Mutating an antibody Fv against a DUF771 domain-containing protein

Target sequence: MGRQIRTNGDKWEVFSTVSDEVVGTFDTQHDVAVWLANDGLYRAKLNAIETLMTFPARWTIDDKYQNGSGKKYYSWLDSLYARSENGENWYQLVDDKLEELMKKK

Starting Fv: VH: EVQLVESGGGLVQPGGSLRLSCAASGFTFSNYDMSWVRQAPGKGPEWVANIYAETGKKHYVDSVKGRFTISRDNAKNSLYLQMNSLRAEDTAVYYCARTDQFTKYFEYWGQGTLVTVSS VL: DIQMTQSPSSLSASVGDRVTVTCRASEFIIISLNWYQQKPGKAPKVLIYAASVLESGVPSRFSGSGSGTDFTLTISSLQPEDFATYYCQQGLVTPWTFGQGTKLEIK

Modelled complex:
Amino acid sequence: MGRQIRTNGDKWEVFSTVSDEVVGTFDTQHDVAVWLANDGLYRAKLNAIETLMTFPARWTIDDKYQNGSGKKYYSWLDSLYARSENGENWYQLVDDKLEELMKKK
Amino acid sequence: EVQLVESGGGLVQPGGSLRLSCAASGFTFSNYDMSWVRQAPGKGPEWVANIYAETGKKHYVDSVKGRFTISRDNAKNSLYLQMNSLRAEDTAVYYCARTDQFTKYFEYWGQGTLVTVSS
Amino acid sequence: DIQMTQSPSSLSASVGDRVTVTCRASEFIIISLNWYQQKPGKAPKVLIYAASVLESGVPSRFSGSGSGTDFTLTISSLQPEDFATYYCQQGLVTPWTFGQGTKLEIK
């Protein structure tokens, strides 16, 4: 969704229809598959973080009064991009957050 | 050619200590996360510890927390595992492994060094 | 901790057979599932990572599938060198845990 796989000469390209630019160029179809798997994994990790920060997503009286939960997620997401722009590793920040949330019981 | 060579294993009594070393070559060591993975006789592998390249953050399996310390020396291309207060259940072949940053798989493994904890 | 349960624990097969091994996670792990082959006296060797991506140099007869909690490793036509023990491992959250293994033996 928003990505196309195409060739350009001897290279394989991943093109984003959202940003209208090439986001990856690779020597082989295997390298494209590796990139897509990693990209898909981290998109799924972000979805999991959102779910865990807003779960239970049911409209119960307790959930309603305890959060802000959409605000918490978007605030964290803004922090993620800001920290990445300051040189911190985006992938490690995502991994650390998911680890934190999954270990809360 | 990526190579990982473990050393420092041996026979030790319960309560004793050992320091394992892993010499790395064939890649830029400082760029890669590294793990120790052990395998007890007749059993499957068990991840023991990981140290991240960028942050130096360390993670351990609960059974070794407080007893084992993972460390690295990037100038010497070396990974270490200090094992204190050893127990019989720590008996295993210990592997040095290069950890993939994204999917956390162990792409390259050494041949292992045997640690035997016995009276 | 996330427990990984493999099925079957062992199986016998002949050269040329199609073999399927399964791995179940006790919690949702997305596609953070890796497969290893281990022969006696050797370190494990990664075959597949991210559930379905073959490691460089791994024969195309190996394939992986699944997401969430249920994962499958398939060998489409067994070769003599494929008789080994196979392990799955989750990489989503520490401790990164392995399954107990599936021993594939020659019939």

The site was mostly helical. The light chain lay against target Val34, Leu41, Ala44, Lys45, Leu98, Glu99, Met102 and Lys103. The heavy chain met Asn38, Tyr42, Tyr91, Gln92, Asp95, Asp96 and the loop residue Asn89. Below, antibody residues are labelled heavy or light, and unlabelled ones belong to the target. Numbering runs sequentially along each chain, without an antibody numbering scheme.

All structures and effects here were computed from models of the interface, and none was measured. Each mutant was compared with the working design, meaning the best one up to that point.

1. The first mutant combined light E27S and light S56G. Light Glu27, in CDR-L1, only grazed Met102, and light Ser56, in CDR-L2, had no consistent contact. With both mutations, binding was predicted to be poorer, so the starting Fv stayed. The mutant could not be placed reliably on the target, and such sparse original contacts did not explain the loss.

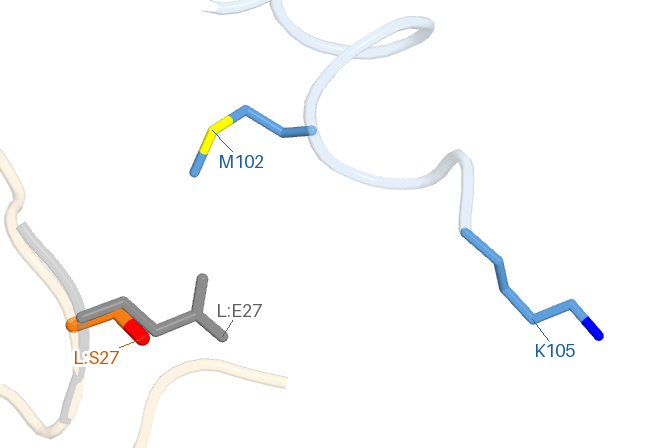
Light E27S beside target Met102 and Lys105, with the old side chain gray, the new one orange and target residues blue, as in all the close-ups. Here and below, any dashes link polar atoms that lie close in one sampled model; the text follows the consensus of the predictions, so the two can differ.

2. Next came heavy F102M, light I31V and light V53M. Heavy Phe102, in CDR-H3, rested against Asn38, Tyr42 and Tyr91. Light Ile31 leaned on Leu41, and light Val53 skimmed His30, Ala33, Val34 and Ala37. Predicted binding was far worse than that of the working design, and no dependable pose emerged. Methionine may have been a poor substitute for a flat ring beside the tyrosines, though either light mutation could have contributed.

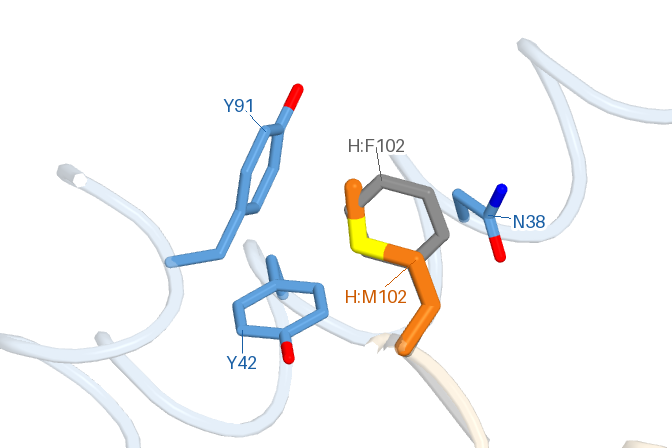
Heavy F102M with target Asn38, Tyr42 and Tyr91.

3. This mutant carried heavy K57D, heavy F102I and light L92Y. Heavy Lys57, in CDR-H2, formed a salt bridge with Asp96, and heavy Phe102 sat against Asn38, Tyr42 and Tyr91. Light Leu92, in CDR-L3, nestled among Lys45, Leu98 and Met102. Together the mutations were a large setback for modelled binding, leaving the binding geometry uncertain. Plausible causes included an acid facing Asp96, the missing heavy-chain ring and crowding at light 92.

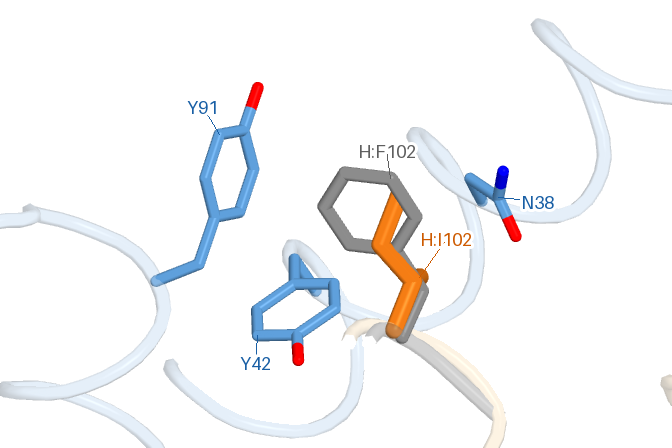
Heavy F102I, overlaid on the earlier design's pose, with target Asn38, Tyr42 and Tyr91.

4. Light L92R was tested alone, replacing the leucine that contacted Lys45, Leu98 and Met102. The computed verdict was that binding worsened sharply. No trustworthy pose was found, but this time the loss belonged to a single mutation. Arginine presumably brought too much length and a positive charge into a greasy patch bordered by Lys45.

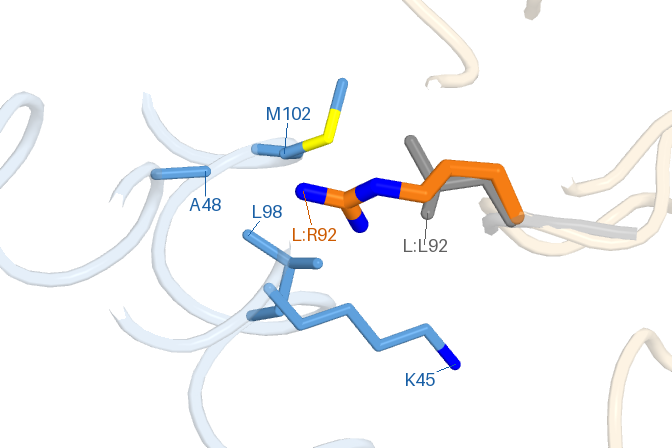
Light L92R, overlaid on the earlier design's pose, with target Lys45, Ala48, Leu98 and Met102.

5. Heavy K57I went in with light I31L and light V53Y. The old residues supplied, respectively, the Asp96 salt bridge, packing against Leu41 and a faint touch on the helix from His30 to Ala37. The resulting Fv was expected to grip the target much less firmly than the working design, and its placement was unresolved. Isoleucine cannot pair with Asp96, which was one likely cost, but the light mutations were not separated from it.

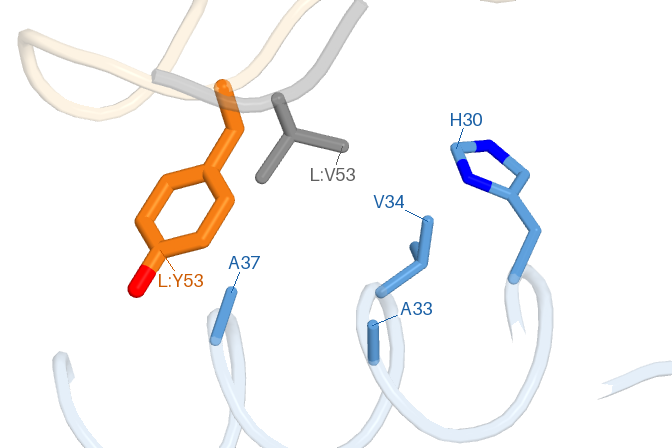
Light V53Y with target His30, Ala33, Val34 and Ala37.

6. Heavy F102Y was paired with light S56K. Heavy Phe102 lay against Asn38, Tyr42 and Tyr91, while light Ser56 made no regular contact. With these mutations, binding was predicted to be better, and this became the working design. Heavy Tyr102 kept the same packing and added a hydrogen bond from its backbone to Tyr42. Light Lys56 had no settled partner in this model. Retaining a ring probably suited the aromatic patch, although neither mutation could be credited alone.

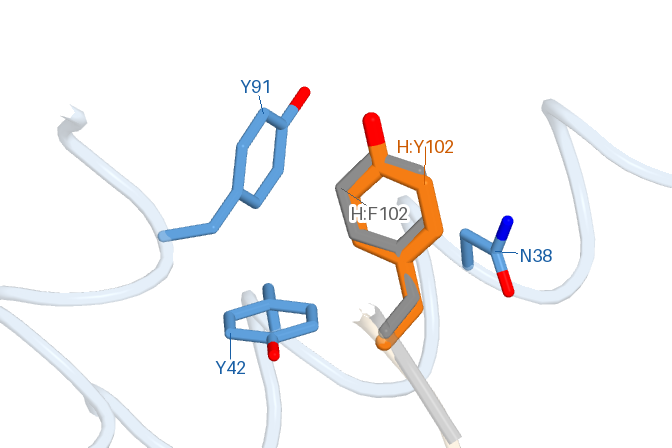
Heavy F102Y with target Asn38, Tyr42 and Tyr91.

7. The next set was heavy Y52F, light F28L and light Y49D. Heavy Tyr52, in CDR-H2, pressed against Gln92. Light Phe28 just reached Met102, and the framework residue light Tyr49 brushed Val34. Modelled binding fell far below that of the working design, with no credible pose. The lost heavy-chain hydroxyl, the smaller side chain at light 28 or a charge beside nonpolar Val34 might each have mattered.

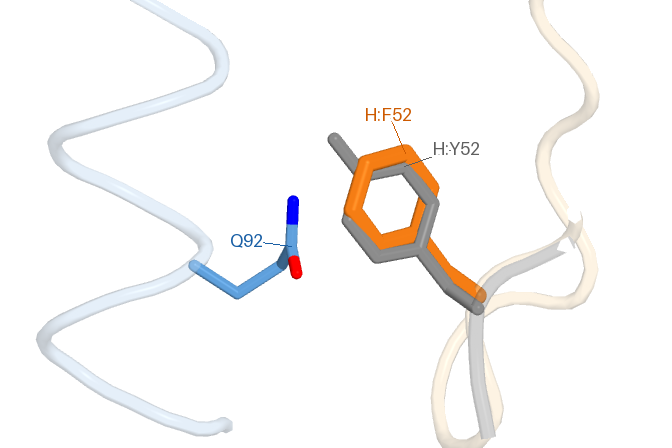
Heavy Y52F with target Gln92.

8. Light V93Q changed a CDR-L3 valine that lay against Glu99 and Lys103. In this Fv it was a major setback for predicted binding, and the complex could not be modelled with confidence. Glutamine might look like a natural partner for charged neighbors. However, the valine was probably using the hydrocarbon stems of those side chains, which a polar amide would cover less well.

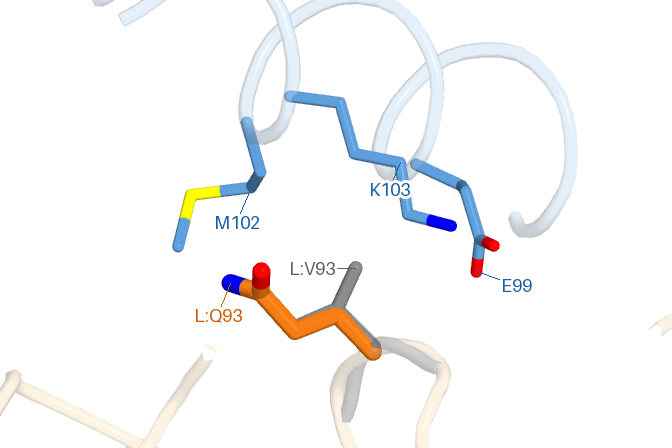
Light V93Q, overlaid on the earlier design's pose, with target Glu99, Met102 and Lys103.

9. Light V93I replaced the same valine, still against Glu99 and Lys103. The computed verdict was improved binding, and the mutation was carried forward. Light Ile93 packed against Glu99 and Met102, giving up the Lys103 contact. Isoleucine retains valine's branched, nonpolar character and adds a carbon, which likely helped it reach the methionine. Read alongside the glutamine, this suggested a position that depended on hydrophobic fit.

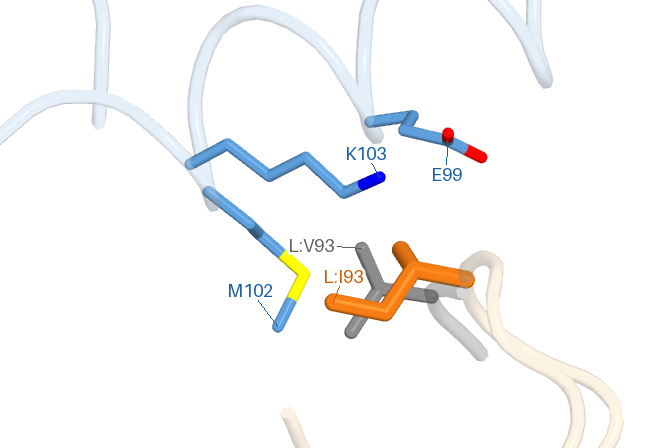
Light V93I with target Glu99, Met102 and Lys103.

10. Heavy Y52V, heavy Q101Y and light F28N were combined. Heavy Tyr52 rested on Gln92, heavy Gln101 in CDR-H3 hydrogen bonded to Asn89, and light Phe28 made glancing contact with Met102. This mutant was predicted to hold the target far less firmly than the working design. Its pose was unreliable, so I could only infer that removing the ring beside Gln92 or the amide beside Asn89 had hurt, with the light mutation also a suspect.

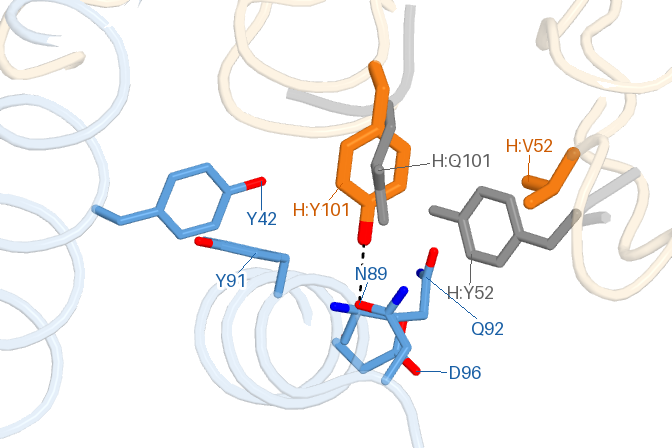
Heavy Q101Y and heavy Y52V with target Tyr42, Asn89, Tyr91, Gln92 and Asp96.

11. Heavy E54N altered a CDR-H2 glutamate that by now hardly met Asn89. With it, predicted binding was comparable, and the working design was retained. Heavy Asn54 packed against Asn89, and elsewhere light Lys56 settled onto His30. Those contacts brought no clear gain, suggesting that this edge of the site tolerated either an acid or a neutral amide.

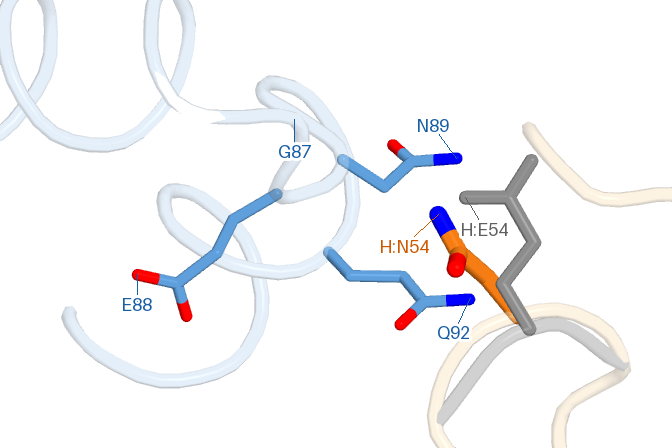
Heavy E54N with target Gly87, Glu88, Asn89 and Gln92.

12. Heavy T55R, light I31H and light T94R went in together. Heavy Thr55 touched and hydrogen bonded to Gln92, and light Ile31 lay on Leu41. Light Thr94, in CDR-L3, packed against Glu99 and hydrogen bonded to Glu99 and Lys103 through both side chain and backbone. Predicted binding was better than that of the working design, so all three mutations were kept. Light Arg94 preserved the backbone bonds and Glu99 packing while forming salt bridges to Asp96 and Glu99. Light His31 packed against Gly40 and Leu41 and hydrogen bonded to the backbone of Ala37. Heavy Arg55 had no lasting contact, but heavy Tyr52 gained a hydrogen bond to Asp96. Matching the acidic helix face was an appealing explanation, though the histidine might have mattered as much.

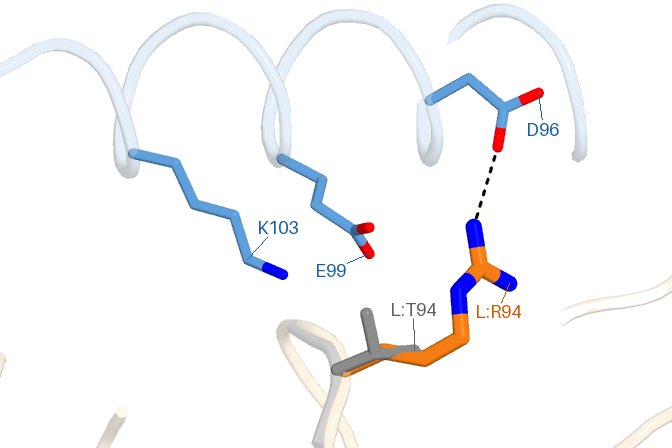
Light T94R with target Asp96, Glu99 and Lys103.

13. Light S32D replaced a CDR-L1 serine that scarcely touched Leu41. It proved a large setback for computed binding. Light Asp32 did form a salt bridge with Lys45, but heavy Lys104 now sat close to that same lysine, and heavy Tyr52 lost its hydrogen bond to Asp96. The new ion pair apparently could not repay the like-charge contact and the disturbance elsewhere. Putting a carboxylate near Leu41 may also have cost hydration.

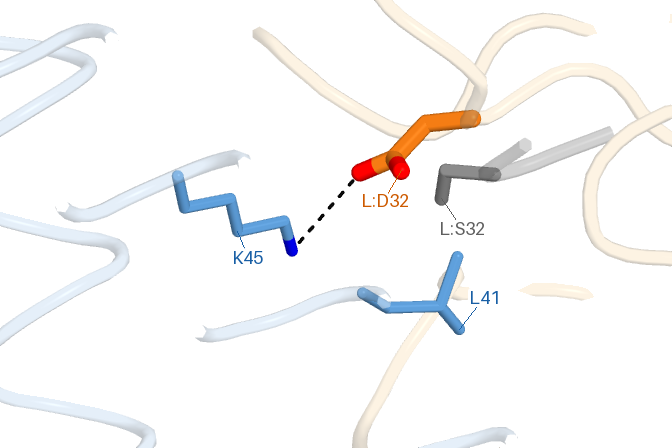
Light S32D with target Leu41 and Lys45.

14. Heavy Y52T was combined with light R94D. Heavy Tyr52 packed against Gln92 and bonded to Asp96. Light Arg94 paired with Asp96 and Glu99, and its backbone held Glu99 and Lys103. The modelled verdict was that binding worsened greatly, without a convincing pose. An aspartate would probably be repelled by the target's acids, and threonine is likely too short to do the tyrosine's job, so either could have been responsible.

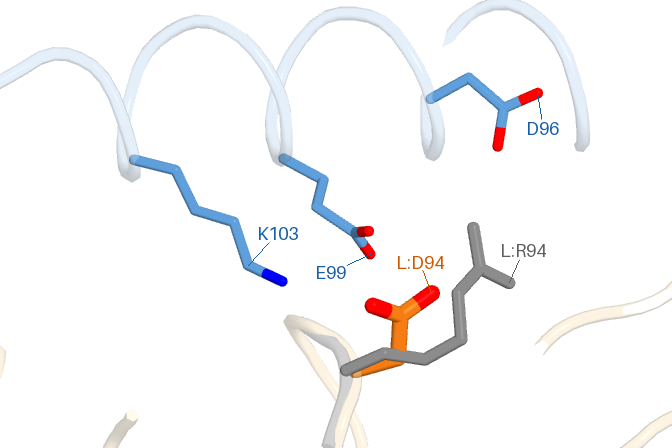
Light R94D, overlaid on the earlier design's pose, with target Asp96, Glu99 and Lys103.

15. This mutant had heavy K57R, light S32D and light R94T. Heavy Lys57 bridged to Asp96, light Ser32 sat at the edge of Leu41, and light Arg94 bridged to Asp96 and Glu99. Its predicted grip was much weaker than the working design's, and no pose could be trusted. Light S32D had already been damaging alone and might have accounted for this. The result therefore said little about arginine at heavy 57 or the return to threonine at light 94.

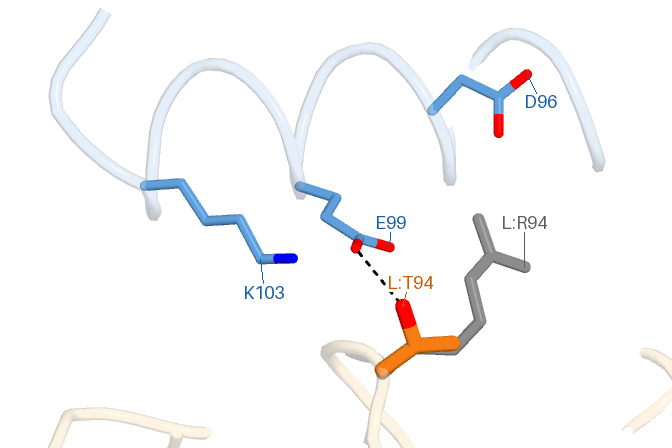
Light R94T with target Asp96, Glu99 and Lys103.

The best design overall was mutant 12, carrying heavy T55R and F102Y with light I31H, S56K, V93I and T94R. It was predicted to bind far better than the starting Fv, although confidence in its interface was only moderate.

Final Fv: VH: EVQLVESGGGLVQPGGSLRLSCAASGFTFSNYDMSWVRQAPGKGPEWVANIYAERGKKHYVDSVKGRFTISRDNAKNSLYLQMNSLRAEDTAVYYCARTDQYTKYFEYWGQGTLVTVSS VL: DIQMTQSPSSLSASVGDRVTVTCRASEFIIHSLNWYQQKPGKAPKVLIYAASVLEKGVPSRFSGSGSGTDFTLTISSLQPEDFATYYCQQGLIRPWTFGQGTKLEIK

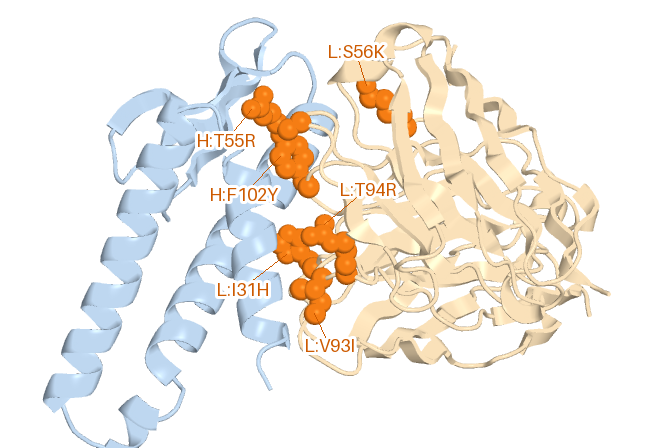
The whole final complex, with the target pale blue, the Fv pale orange and side chains that differ from the start shown as orange spheres.

The predictions favored positive side chains facing the target's acidic helix: heavy Lys104 at Asp95, heavy Lys57 at Asp96, and light Arg94 at Asp96 and Glu99. Next to these, they favored nonpolar packing, with light Leu92 against Lys45, Leu98 and Met102, and light Ile93 against Glu99 and Met102. These two positions had the clearest evidence from single mutations.

The preferred design also kept an aromatic ring at heavy 102 against Asn38, Tyr42 and Tyr91, heavy Tyr52 at Gln92 and Asp96, and heavy Gln101 at Asn89. Light Ile30 and light His31 covered the area around Leu41, while light Tyr49 and light Lys56 reached Val34 and His30. Support for these individual choices was weaker, resting on modelled contacts or combined mutations.

The models argued against arginine at light 92, glutamine at light 93 and aspartate at light 32, despite its salt bridge. Less directly, they disfavored acids facing Asp96 or Glu99 and the replacement of heavy Tyr52 or the ring at heavy 102.